# A minibinder against a CRM domain-containing protein

A phenylalanine at the very end of the target chain was the most distinctive residue of this site, on a CRM domain-containing protein from Verrucomicrobiota. The binder was a helical miniprotein of 89 residues. All structures and effects described here were computed, and none was confirmed by experiment.

Target sequence: MTLSGKDRGKIKSVLKTRKVDLKLGKKGLSSNFLDEAKKVISVDKMIKVSLDADKRKRKEQTQAFAQTLGLSHISTVGRTASFCQVDEF

Starting binder: HNAEEGLTEEEREMRRKTLTLQLDLLESLAERKVREVLEEGGDPEALKRRIRRAFDRTDRNARRHYPSFAPSARRALDRMWRNVERALQ

Initially, the binder's first two helices surrounded that terminal residue, Phe89. Helix 1 also lay along target Asp7, Lys10, Ile11 and Val14, while the end of helix 2 and the following loop met target Val43 and Asp44. Each design was made from, and compared with, the best so far, called the parent sequence.

## 1. L29Q

L29Q, in helix 1, was predicted to improve binding. Leucine had rested against target Met1, Asp87 and Phe89. Glutamine kept the Phe89 contact, reached Val86 and hydrogen-bonded to the Asp87 backbone, while binder Arg32 gained a bond to the backbone of target Thr2. An amide probably suited the exposed backbone of the target's tail better than a hydrocarbon did. This became the parent sequence.

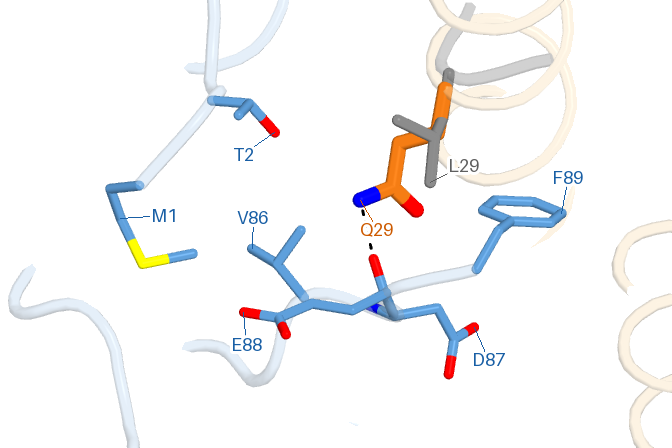
L29Q near target Met1, Val86, Asp87 and Phe89, with the old side chain gray, the new one orange and target residues blue. Throughout, dashed lines are the polar contacts of just the one model drawn; the description keeps to bonds found in a majority of the models.

## 2. R50W+A54M

With R50W+A54M in helix 2, the modelled interface deteriorated. Both positions still touched target Phe89, but binder Ile51 no longer did, and binder Arg32 lost its bond to target Thr2. The added bulk may have crowded the ring, though neither replacement was tested alone.

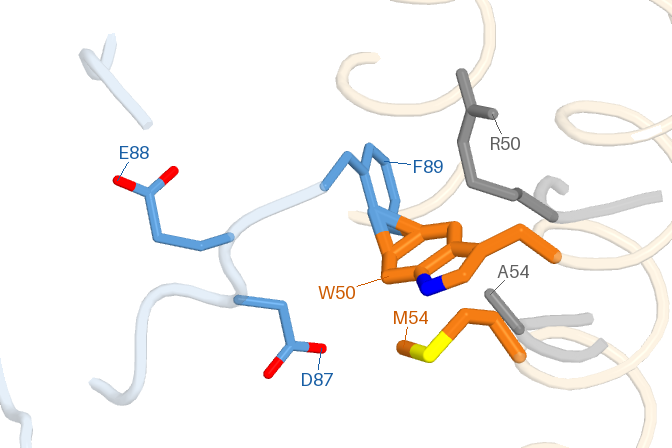
R50W+A54M beside target Asp87, Glu88 and Phe89.

## 3. Q29L+D78E

Q29L+D78E was predicted to diminish binding. The restored leucine contacted target Met1 and Phe89 but gave up the bond to the Asp87 backbone. Binder position 78, in helix 3, had no stable target contact with either side chain, so the reversal of design 1 was the likelier cause.

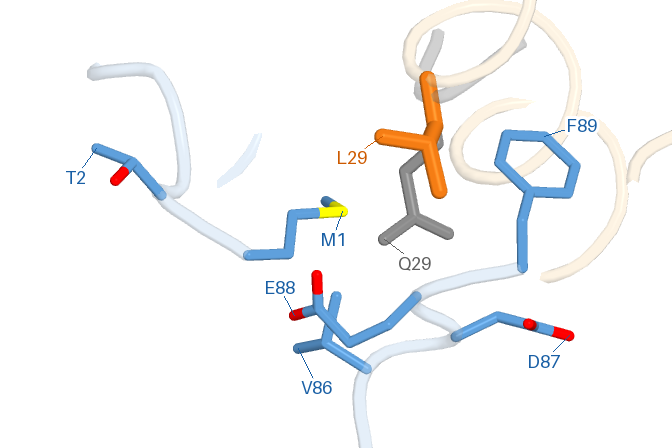
Q29L with target Met1, Val86, Asp87 and Phe89.

## 4. S28E

S28E, in helix 1, was predicted to be strongly deleterious. Serine had hydrogen-bonded to target Asp7, whereas glutamate put a negative charge beside that carboxylate, presumably turning attraction into repulsion. The bond from binder Arg32 to target Thr2 also disappeared.

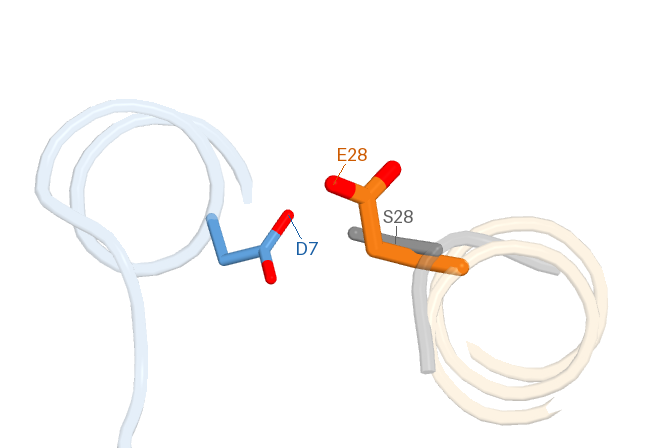
S28E next to target Asp7.

## 5. H65V+Y66W

The modelled interface deteriorated sharply with H65V+Y66W. Binder His65, in helix 2, and Tyr66, in the next loop, had both leaned on target Val43, and the tyrosine had hydrogen-bonded to the Val43 backbone and to Asp44. Their replacements only grazed this patch. Binder Gln22 and Asn61 also lost their bonds to the Val43 backbone, and a new salt bridge from binder Arg15 to target Asp44 did not compensate. Together, the replacements seem to have disrupted a polar network.

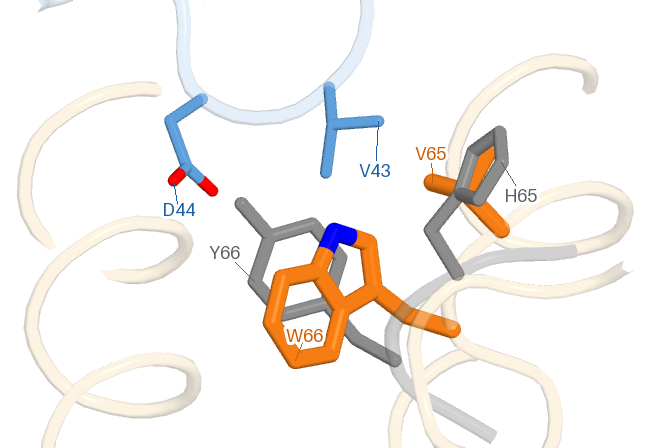
H65V+Y66W beside target Val43 and Asp44.

## 6. R57K

R57K, in helix 2, was predicted to be neutral. Arginine had only brushed target Asp87, and lysine made no lasting contact, so there was apparently little to lose. The parent sequence was retained.

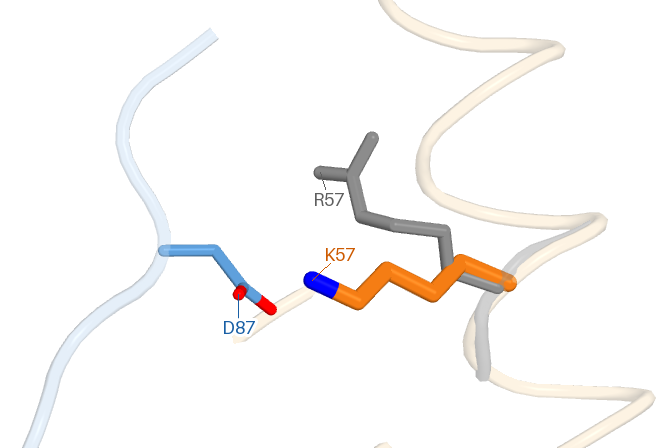
R57K with target Asp87.

## 7. L26W

L26W was predicted to impair binding. At this helix 1 position both side chains lay against target Phe89, and binder Gln29 even gained a bond to that residue's backbone. The indole may have been too bulky, but the contacts did not explain the loss.

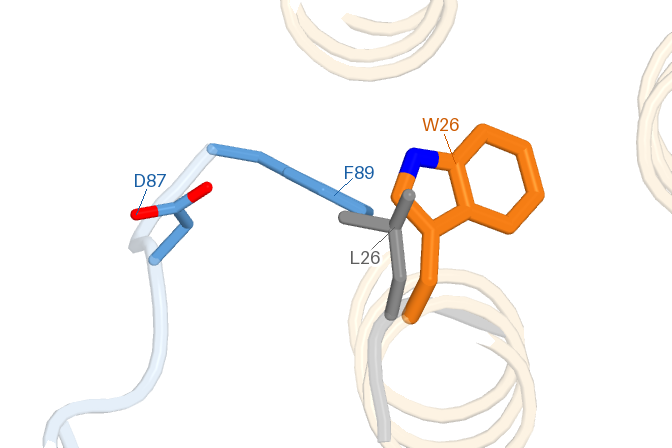
L26W near target Asp87 and Phe89.

## 8. A30L

A30L, also in helix 1, was predicted to be deleterious. Leucine made fuller contact with target Phe89 than alanine's glancing one, but binder Arg32 lost its bond to target Thr2. Accommodating a side chain this long may have shifted its neighbours.

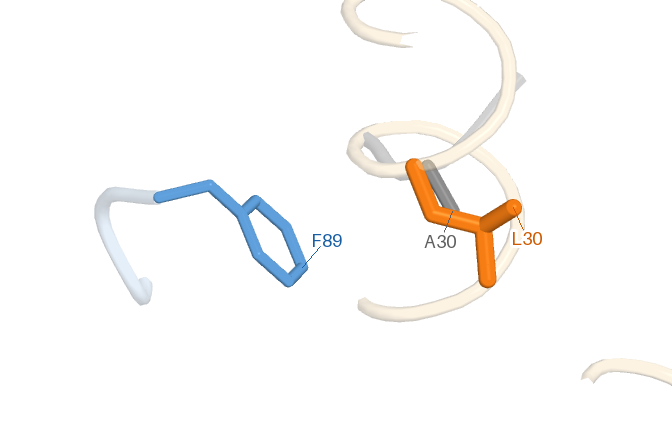
A30L beside target Phe89.

## 9. I51V

The helix 2 replacement I51V was predicted to diminish binding. Valine touched target Phe89 just as isoleucine had, so the contacts offered no clear reason. Being one carbon smaller, it perhaps filled the space beside the ring less well.

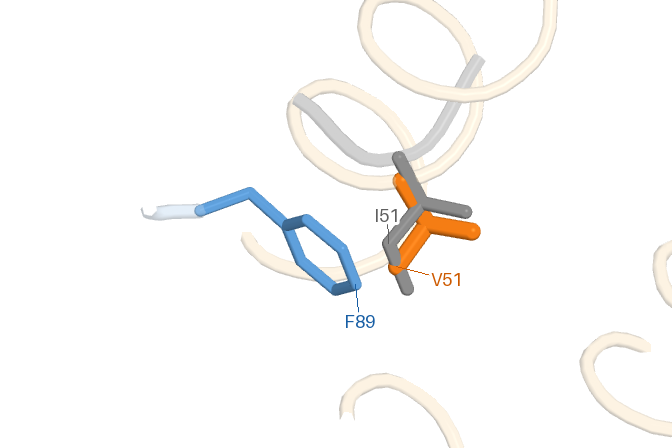
I51V next to target Phe89.

## 10. K17R+N61H

K17R+N61H was predicted to boost binding. In helix 1, Lys17 had scarcely reached target Val14; arginine lay against it and hydrogen-bonded to target Thr17 and to the side chain and backbone of Ser13. In helix 2, His61 preserved asparagine's bond to the target Val43 backbone and added packing against that residue. Binder Gln29 gained a bond to the target Phe89 backbone, while binder Arg32 lost its bond to Thr2.

Arginine's spread of hydrogen-bond donors and histidine's polar ring could each have helped, and their shares could not be separated. Both were carried into the new parent sequence.

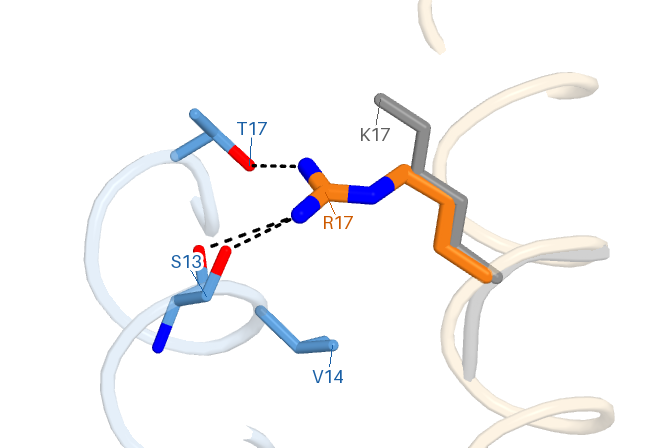
K17R with target Ser13, Val14 and Thr17.

## 11. R50D+Y66A

R50D+Y66A was predicted to impair binding severely. Binder Asp50 still touched target Phe89 but lacked arginine's bond to its backbone, and an acid may be unwelcome near the chain's terminal carboxylate. Ala66 lost all of tyrosine's contacts with target Val43 and Asp44. Bonds from binder Gln22 to target Val43 and from binder Arg17 to target Ser13 went too, and new salt bridges elsewhere did not offset the losses. Either replacement could have contributed.

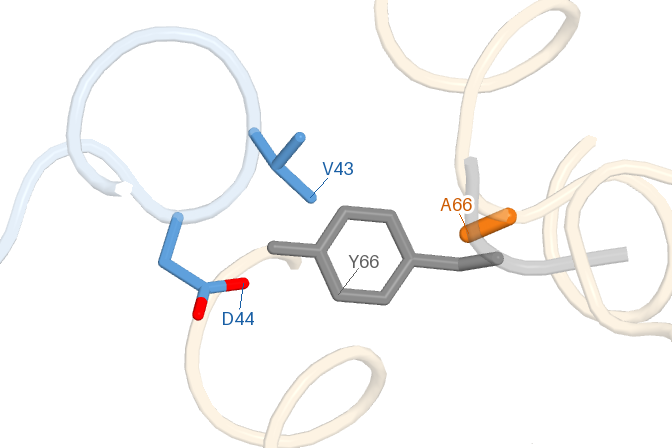
Y66A near target Val43 and Asp44.

## 12. D24Y

D24Y left predicted binding essentially unchanged. This helix 1 aspartate had formed a salt bridge with target Lys10; tyrosine instead lay across Lys10 and Asp7 and hydrogen-bonded to the latter. Binder Arg17 lost some contact with target Ser13 and Val14. Gains and losses apparently balanced, and the replacement was not kept.

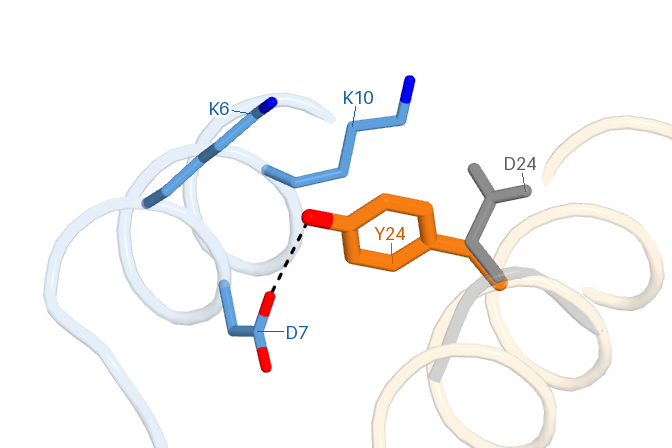
D24Y among target Lys6, Asp7 and Lys10.

## 13. R17G+L25N

With R17G+L25N, both in helix 1, the modelled interface deteriorated. Glycine forfeited arginine's bonds to target Ser13 and Thr17, and asparagine lost leucine's packing against target Asp7 and Ile11. Binder Leu21 also parted from target Met46, and binder Ser28 from Asp7. Polar and hydrophobic contacts vanished together, so neither replacement could be singled out.

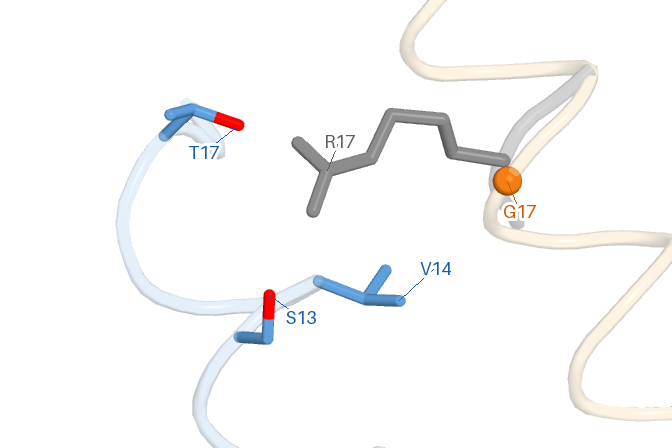
R17G with target Ser13, Val14 and Thr17.

## 14. I51F

I51F was predicted to be neutral and was not adopted. Phenylalanine maintained isoleucine's contact with target Phe89. Taken with design 9, this suggested that the position tolerated a larger hydrophobic side chain better than a smaller one.

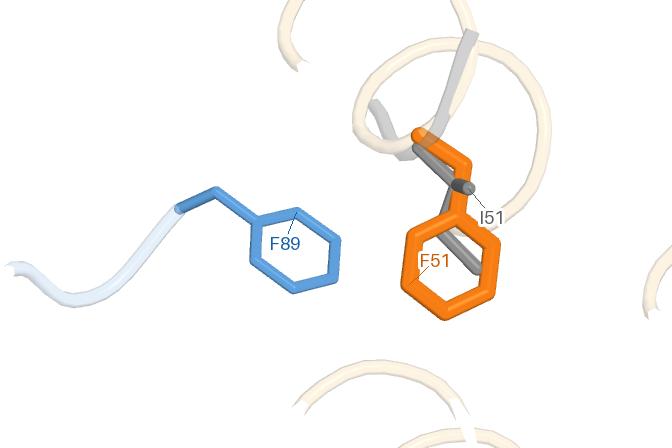
I51F beside target Phe89.

## 15. H61F

H61F was predicted to diminish binding greatly. Phenylalanine contacted target Val43 and Lys45 but could not reproduce histidine's hydrogen bond to the Val43 backbone. Binder Arg17 lost its bonds to target Ser13, and binder Thr18 left target Met46, although salt bridges formed elsewhere. Since asparagine and histidine had both made the backbone bond, a polar group here probably mattered more than a ring.

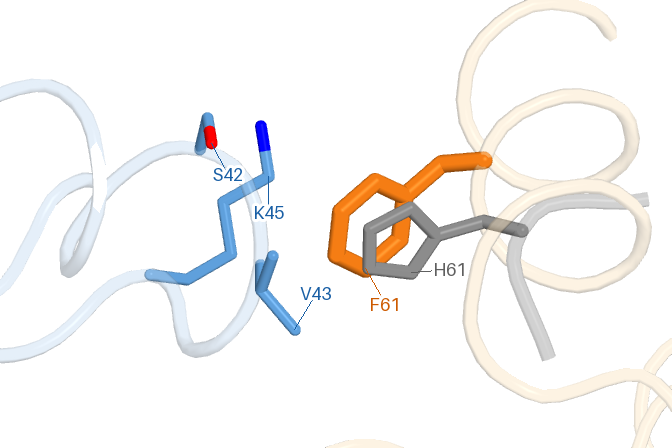
H61F near target Ser42, Val43 and Lys45.

## 16. A30V

The modelled interface was about as good with A30V, and the parent sequence stayed. Valine met target Phe89 more fully than alanine had; binder Arg32 gained a salt bridge to target Asp7, while binder Arg17 lost a bond to target Ser13. There seemed to be room for valine, unlike leucine, but no advantage in filling it.

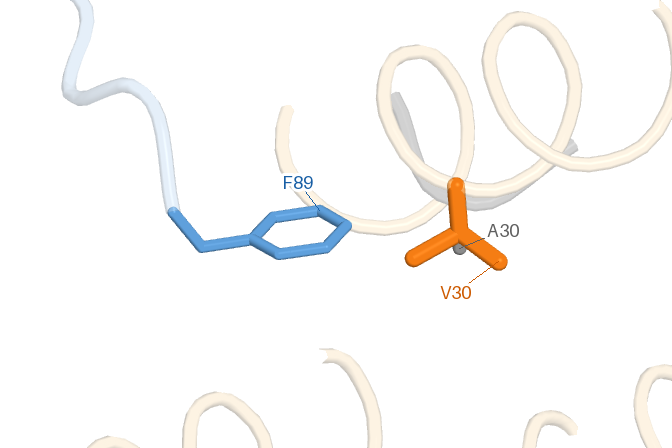
A30V next to target Phe89.

## 17. Y66L

Y66L was predicted to be highly deleterious. Leucine found no stable target contact, losing tyrosine's packing against Val43 and its bonds to Val43 and Asp44. Binder Gln22 again lost its bond to the Val43 backbone, and binder Arg17 and Ser28 also lost hydrogen bonds. This design isolated position 66 and suggested that it needed tyrosine's combination of reach and hydroxyl, which tryptophan and alanine also lack.

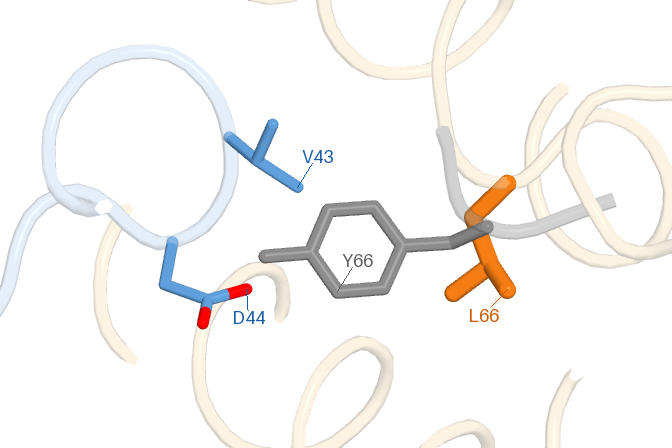
Y66L with target Val43 and Asp44.

## What this target wants from a binder

The best overall was design 10, carrying K17R+L29Q+N61H. Its interface was modelled with confidence, and its predicted binding was far better than that of the starting binder.

Final binder: HNAEEGLTEEEREMRRRTLTLQLDLLESQAERKVREVLEEGGDPEALKRRIRRAFDRTDRHARRHYPSFAPSARRALDRMWRNVERALQ

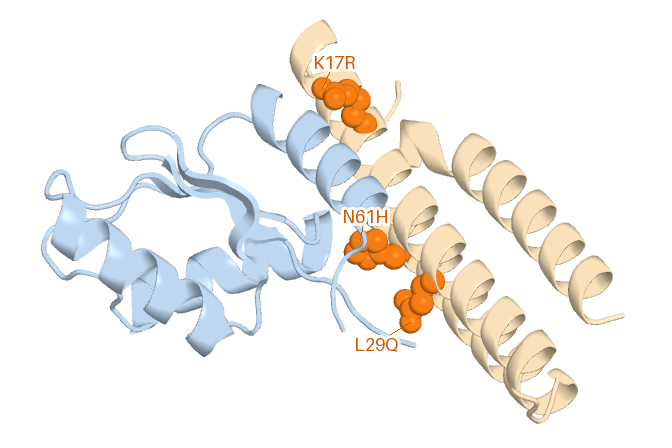
The final complex, with the target pale blue, the binder pale orange and the K17R+L29Q+N61H side chains as orange spheres.

At target Val43 and Asp44, the predictions favored a hydrogen-bonding cluster of binder Tyr66, Gln22 and a polar residue such as His61, with His65 alongside. Along the target helix, they favored hydrophobic contact from binder Leu21 and Leu25, flanked by the hydrogen-bond donor Arg17 and a small, uncharged Ser28 facing target Asp7. Binder Leu21 and Gln22 were never varied, so their roles rested on modelled contacts alone.

Around target Phe89, the predictions favored an amide at binder position 29 to engage the backbone, leucine at 26, a small residue at 30, and a hydrophobic residue no smaller than isoleucine at 51. Extra bulk near that ring brought no predicted gain and often a loss. The clearest things to avoid were an acid at binder position 28, a nonpolar ring at 61 and the removal of Tyr66.